Client: I have a 93-residue minibinder designed against the ribosomal silencing factor RsfS from Acidobacteriota.

Target sequence: MENVDLFVNTVINAAEDKKAENIEVLKVSDLTTIADFFVIMTGNSKVQNQAIADAIVEKAGKKGLFSVEGYDLAEWILLDYGSVIVHIFTPEKREFYDLESLWADAEKILKRDEN

Starting binder: GYAEEAEALAREALRREGATDDPEEQVRIRAEFVAKAKDVFERAVRALGRPNTLLERAMKVIRKMEGDPEVDIEEAGKFFKLMLKEVERLIAQ

In silico complex, binder last:
């Protein structure tokens, strides 16, 4: 619980190892009770998104993982770790759902990947 | 709750979509799902009883779904579930 920053960094590092792009962390704890953070990222294929999700689960563990949604289609994979929710999108689906605009008032923690 | 209603609607719509080879029927089934799930969302928002910017923005995504004959029912269902869980939490506060 006190280690949410370390948990988020673990997620980011695992995602970067699988070349996830445009990783953005939104602090949503002041806006909603769903979670404290959304971690949003992009992979460019079904296979890459599945590999990103697999890497995150391997490094962050299964014990805190409440659910995995969308793994098979992999155009939007949701990993629910309770206080942290991870969203892995293809580029087209990230634009379509545009979760960043839904939570536009969230504090954006420094982006890691502005390639 | 409302999220469970939307999940049930998605499961039934997926069964109906898979049961036909007619593309026009598949488009109709997708549109019917979005309309029914939108109705669940609107009922939940009315039960909340106050404006909420996040939910207003969610309606914009729902309107994009209404205009998309190729909407994926399982993926749209995930969006409705996420939004409805938020409305349920807001009502419980």
């Amino acid at each position: 619980m006190e280690n949410v920053d370390l948990f988020v960094n673990t997620v980011i590092n695992a995602a970067e190892d699988k070349k996830a792009e445009n990783i953005e962390v939104l602090k949503v704890s002041d806006l909603t009770t769903i979670a404290d953070f959304f971690v949003i990222m992009t992979g460019n294929s079904k296979v890459q998104n599945q590999a990103i999700a697999d890497a995150i689960v391997e490094k962050a563990g299964k014990k805190g993982l409440f659910s995995v949604e969308g793994y098979d289609l992999a155009e939007w994979i949701l990993l629910d770790y309770g206080s942290v929710i991870v969203h892995i999108f293809t580029p087209e689906k990230r634009e379509f759902y545009d979760l960043e605009s839904l939570w536009a008032d969230a504090e954006k923690i420094l982006k890691r990947d502005e390639n | 709750g409302y999220a469970e209603e939307a999940e049930a609607l998605a499961r039934e719509a997926l069964r109906r979509e898979g049961a036909t080879d007619d593309p026009e029927e598949q488009v109709r089934i997708r549109a019917e799902f979005v309309a029914k799930a939108k109705d669940v969302f609107e009922r939940a928002v009315r039960a909340l009883g106050r404006p909420n910017t996040l939910l207003e923005r969610a309606m914009k995504v729902i309107r994009k779904m209404e205009g998309d004959p190729e909407v994926d029912i399982e993926e749209a269902g995930k969006f409705f579930k996420l939004m409805l869980k938020e409305v349920e939490r807001l009502i419980a506060q």

How does it sit?

Consultant: Mainly through helices 3 and 4. On helix 3, L54, R57, V61, K64 and M65 line the target's F96, Y97, S101, L102 and W103. On helix 4, F79 lies against the target's W76, Y97 and L102, while E75 and K81 form salt bridges with target K93 and E69. Nothing here has been assayed: the structures and all effects on binding are a model's predictions.

Client: Taking that as the template, what do D72W and L82V do together?

Consultant: The variant scores below the template. W72 keeps the loop's contact with target L73 and adds target E75, but the shorter V82 loses target W76 and only grazes I34. The binder's E75 also loses its hydrogen bond to target Y97. Looser packing may contribute, though neither edit is isolated.

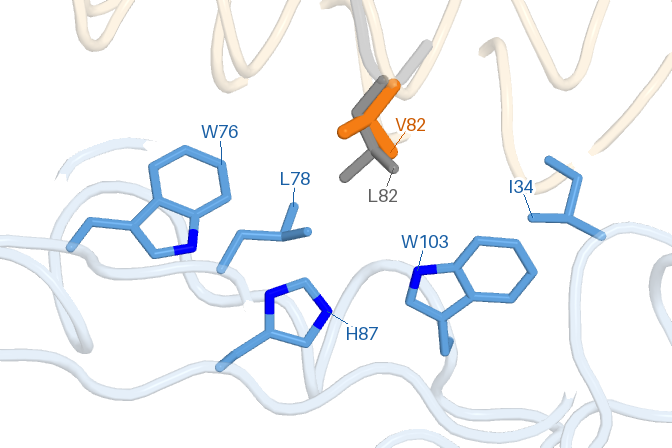
L82V near target I34, W76 and W103, with the old side chain gray, the new one orange and target residues blue. Here and below, any dashes link polar atoms that lie close in one sampled model; the description keeps to bonds found in a majority of the models.

Client: And K64Q, on helix 3?

Consultant: It is predicted to be neutral. Glutamine still rests against target F96 but gives up lysine's hydrogen bond to that residue's backbone, so the bond and the charge seem dispensable here. The template keeps K64.

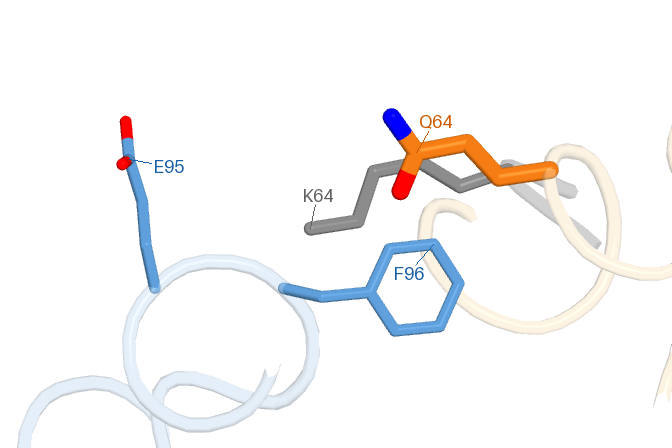
K64Q beside target E95 and F96.

Client: What about V61H with K78F?

Consultant: Predicted affinity is lower. H61 keeps its contact with target Y97, bonds to its backbone and reaches L102. F78 still meets target E69 and W76 and adds G70, but loses L78 and the hydrogen bond to the W76 backbone. The bond from binder E75 to target Y97 goes too. The losses may outweigh the gains, but I cannot apportion them between the edits.

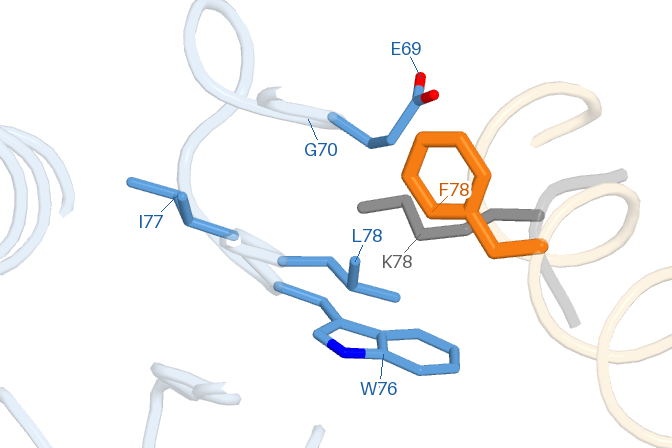
K78F among target E69, G70, W76 and L78.

Client: What happens with R57I, on helix 3?

Consultant: It is predicted to be severely damaging. Arginine lies along target L102 and donates a hydrogen bond to the S101 backbone. Isoleucine is shorter and has no side-chain donor, and the variant has no reliable docking position to inspect.

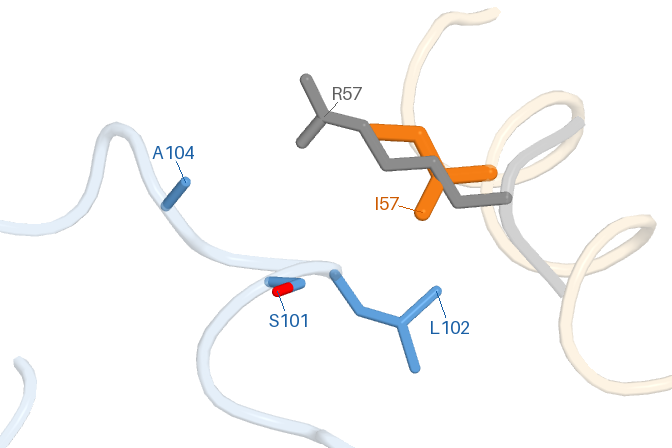
R57I with target S101, L102 and A104.

Client: And R57M?

Consultant: This scores far below the template, again with an uncertain placement. Methionine mimics arginine's long, flexible stem, so I infer that the charged, hydrogen-bonding tip matters.

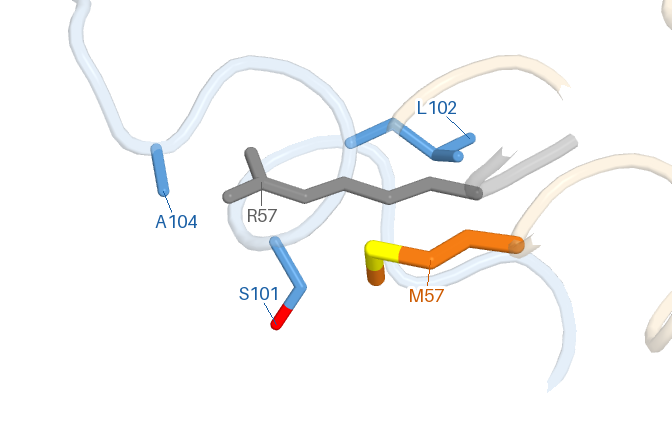
R57M next to target S101, L102 and A104.

Client: How about R57Y together with E86K?

Consultant: Predicted binding is sharply reduced, and the complex cannot be modelled with confidence. Tyrosine replaces arginine's tip with a neutral ring, while lysine reverses the charge of a helix 4 residue that hydrogen-bonds to target T32. Losing R57 could suffice, so this says little about K86.

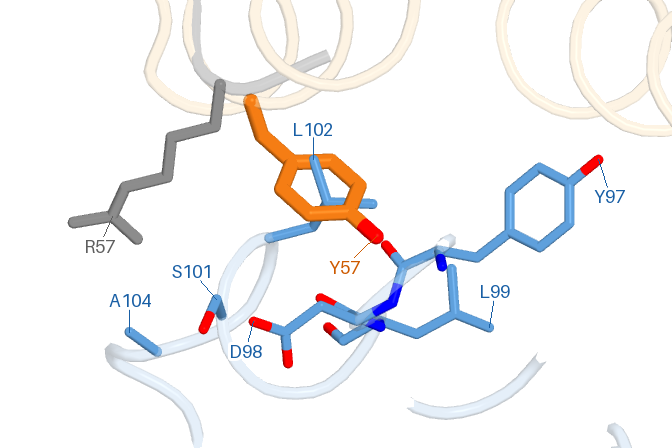
R57Y, laid onto the template's pose, near target Y97, S101 and L102.

Client: What does K78E do?

Consultant: It is predicted to be deleterious. Glutamate loses lysine's contacts with target W76 and L78, including the backbone hydrogen bond, and puts a negative charge beside target E69. Repulsion and lost packing probably both count.

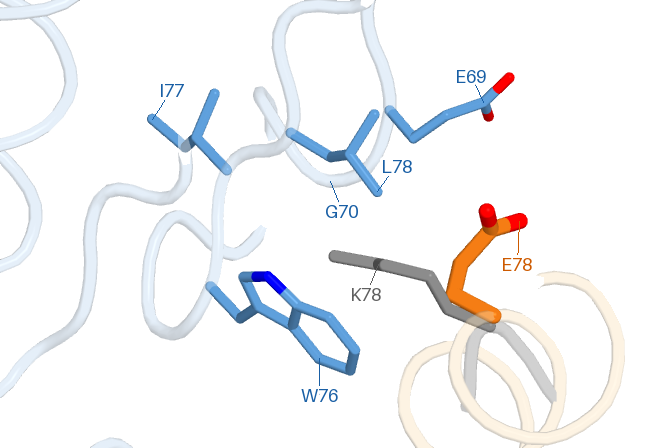
K78E facing target E69, W76 and L78.

Client: And L55A, on helix 3?

Consultant: That scores above the template and is carried forward. Neither leucine nor alanine has a lasting contact with the target, so the interface does not explain it. Alanine suits helices, and an effect within the binder is possible.

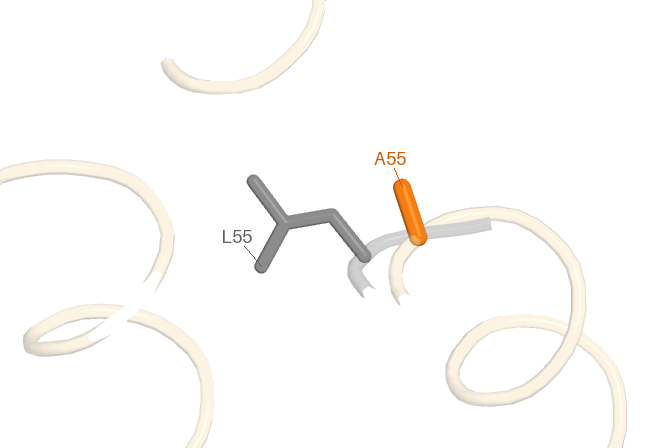
L55A, with no target residue close enough to be drawn.

Client: With A55 in place, what about E86S?

Consultant: Predicted binding is essentially unchanged. Glutamate touches and hydrogen-bonds to target T32, whereas the small serine just brushes T32, I34 and W103. That bond appears to add little, and the template keeps E86.

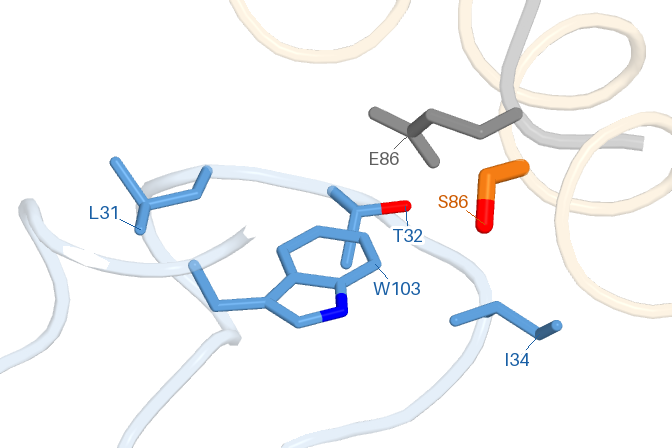
E86S near target T32, I34 and W103.

Client: What if K78E is combined with L82I?

Consultant: The pair scores far below the template, with no trustworthy arrangement of the two proteins. In this template K78 contacts target E69, W76 and L78, and L82 leans on target W103. K78E was already unfavorable alone. Isoleucine's branching near the backbone may compound that, but the template has also changed since then.

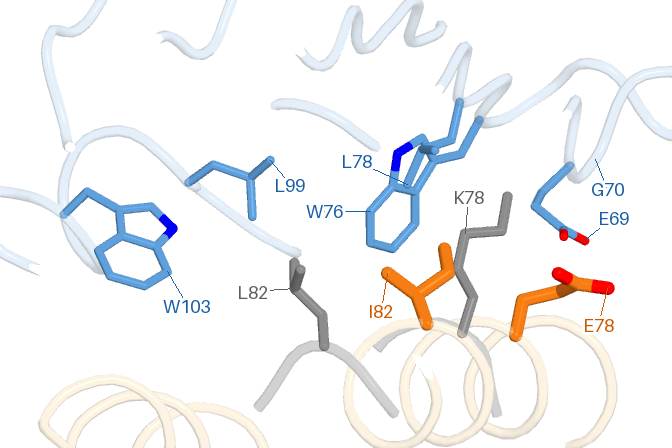
K78E and L82I with target E69, W76, L78 and W103.

Client: What about E75F, on the binder's helix 4?

Consultant: Predicted affinity is lower. The binder's glutamate sits near the target's own E75, a like charge, but forms a salt bridge with target K93 and a hydrogen bond with Y97. Phenylalanine removes the repulsion and both bonds, while touching target L73, E75, W76, K93 and Y97. A bulky ring apparently does not repay the exchange.

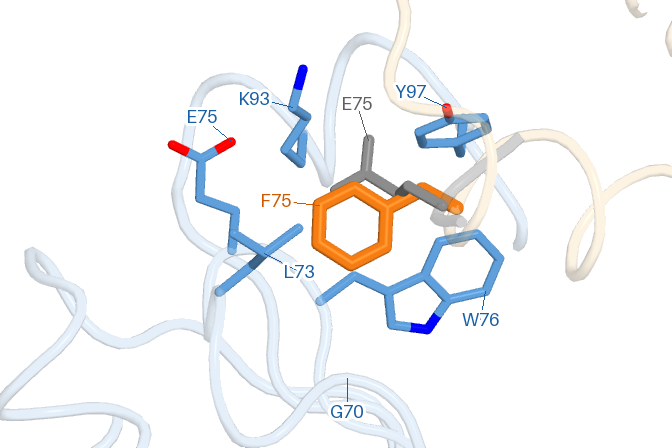
E75F among target L73, E75, W76, K93 and Y97.

Client: And V71I with L82N?

Consultant: Together they are predicted to be beneficial, and both enter the template. Loop residue 71 has no persistent target contact before or after, and N82 trades leucine's contact with target W103 for glancing ones with I34 and L78.

Elsewhere, binder R57 gains a salt bridge with target D105 and loses its bond to S101. Binder K64 bonds to the target's E95 backbone, and binder E86 replaces M83 against target W103. This rearrangement may explain the gain, but neither edit can take the credit alone.

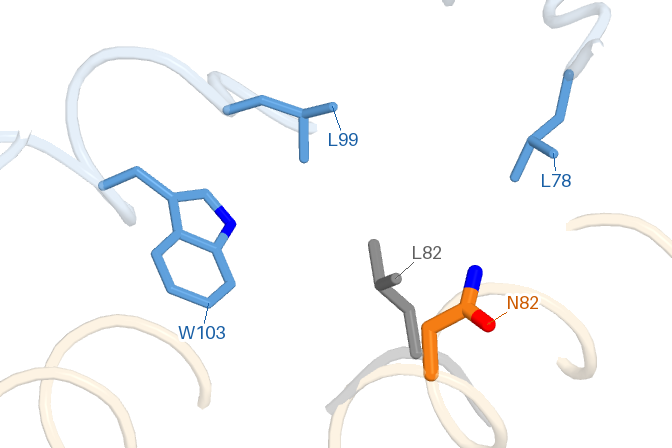
L82N near target L78, L99 and W103.

Client: What does R57E do on this template?

Consultant: It is predicted to be strongly deleterious. Here arginine lies against target L102, bonds to its backbone and pairs with D105. Glutamate cannot donate that bond and would presumably repel D105, although the variant's position is too uncertain to show it.

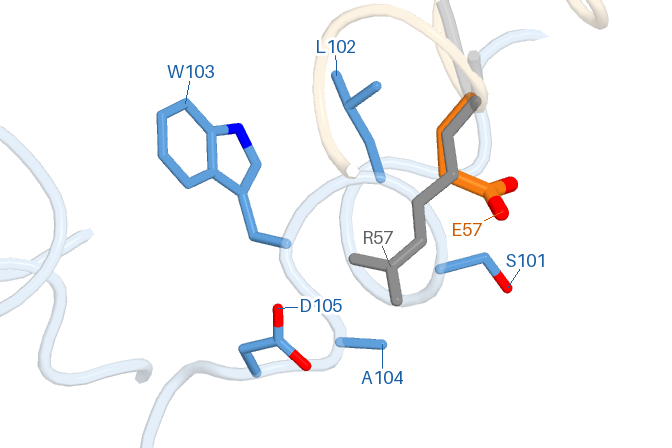
R57E, laid onto the template's pose, near target S101, L102 and D105.

Client: And R89V, near the end of helix 4?

Consultant: It is predicted to be tolerated, scoring about level with the template. Arginine bonds to the target's L31 backbone and touches T32 and T33, while valine meets I34 instead. This edge seems to accept either chemistry, and R89 stays.

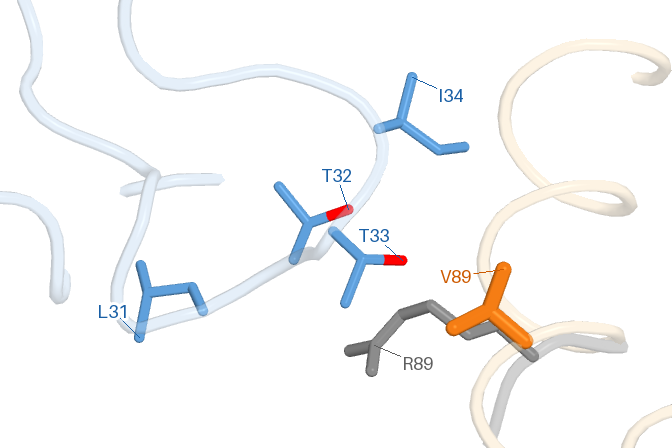
R89V beside target L31, T32, T33 and I34.

Client: What about A58K, on helix 3?

Consultant: Predicted affinity is much lower, and no dependable complex emerges. Alanine sits just within reach of target L102. A long, charged lysine may crowd that hydrophobic spot or disturb the neighboring binder R57.

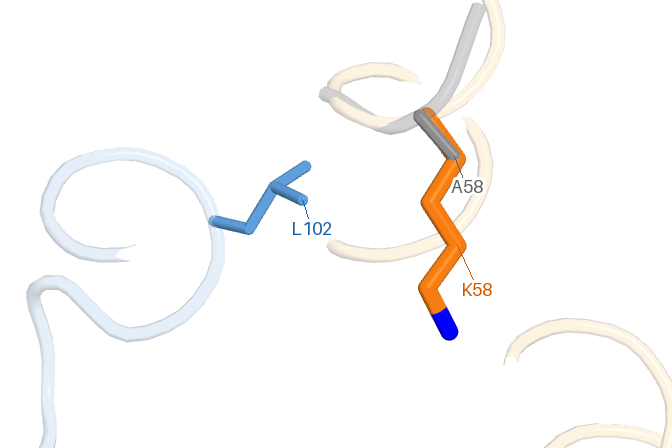
A58K next to target L102.

Client: And R57F?

Consultant: It scores far below the template, with its placement unresolved. A ring might cover target L102, but it can neither bond to that backbone nor pair with D105. As with the other replacements here, the likely cost is losing arginine's positive tip.

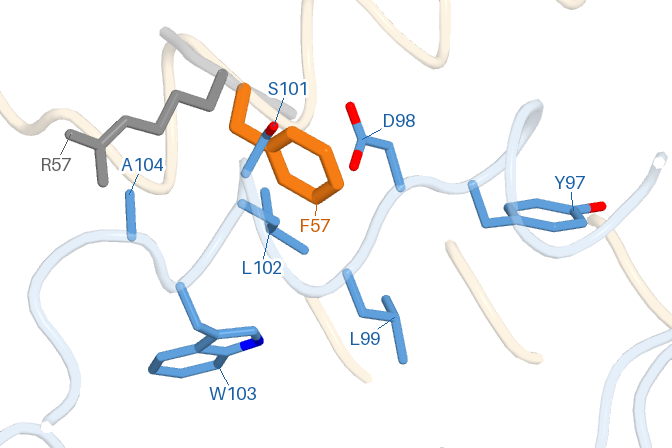
R57F, laid onto the template's pose, near target Y97, S101, L102 and W103.

Client: What does E75V do?

Consultant: Predicted binding is greatly improved, and the edit joins the template. Valine gives up the bonds to target K93 and Y97, removes the like charge near target E75, and nestles against target E69 and W76. The binder also shifts: its V61 moves from target Y97 to L99 and L102, its K64 gains Y97, and its M65 leaves F96.

Phenylalanine removed the same charge on an earlier template and scored lower, so relieving repulsion is probably only part of the reason. Valine's compactness may allow the new seating.

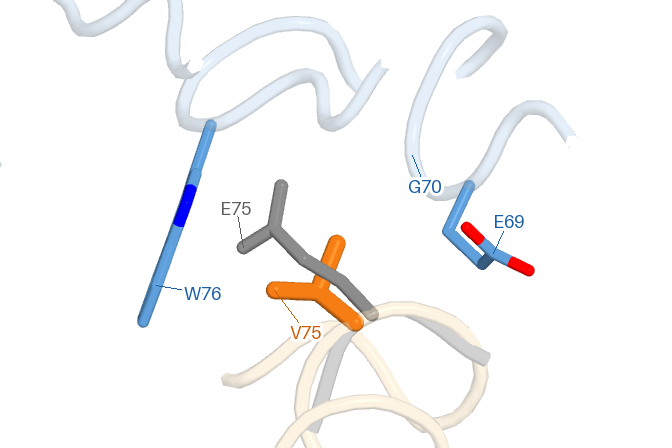
E75V with target E69, G70 and W76, the old binder laid onto the new pose.

Client: Which design comes out best overall?

Consultant: The one carrying L55A, V71I, E75V and L82N, which scores far above the start and has a confidently predicted interface.

Final binder: GYAEEAEALAREALRREGATDDPEEQVRIRAEFVAKAKDVFERAVRALGRPNTLAERAMKVIRKMEGDPEIDIEVAGKFFKNMLKEVERLIAQ

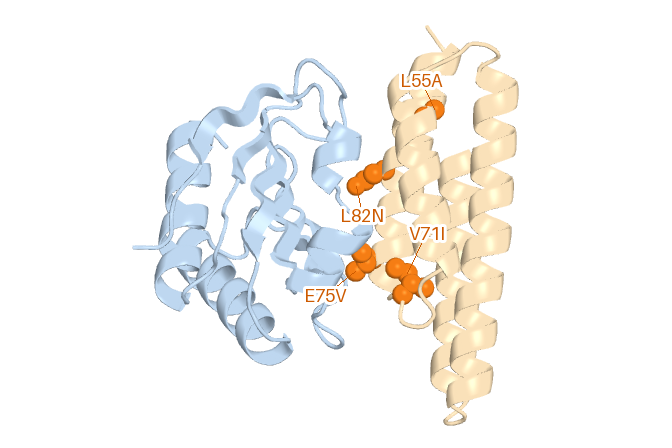
The final complex, with the target pale blue, the binder pale orange and side chains that differ from the start as orange spheres.

Client: So what does this target want from a binder?

Consultant: The predictions favor a hydrophobic center bordered by matching charges. In the final model, binder L54, V61, M65, I71, V75, F79 and M83 cover the target's W76, Y97, L99, L102 and W103, though most were never varied alone. Binder R57 pairs with target D105 and is the clearest preference, since every replacement tried is predicted to be severely damaging. Binder K78 now pairs with target D80, and binder D68 with target K93.

They also favor a compact hydrophobic side chain at binder position 75, alanine at 55 and 58, and I71 with N82 as a pair. Positions 64, 86 and 89 look more forgiving. The things to avoid, by these predictions, are losing arginine at 57, lysine at 58, an aromatic ring at 75, and a negative charge at 78 facing the target's acidic strand residues.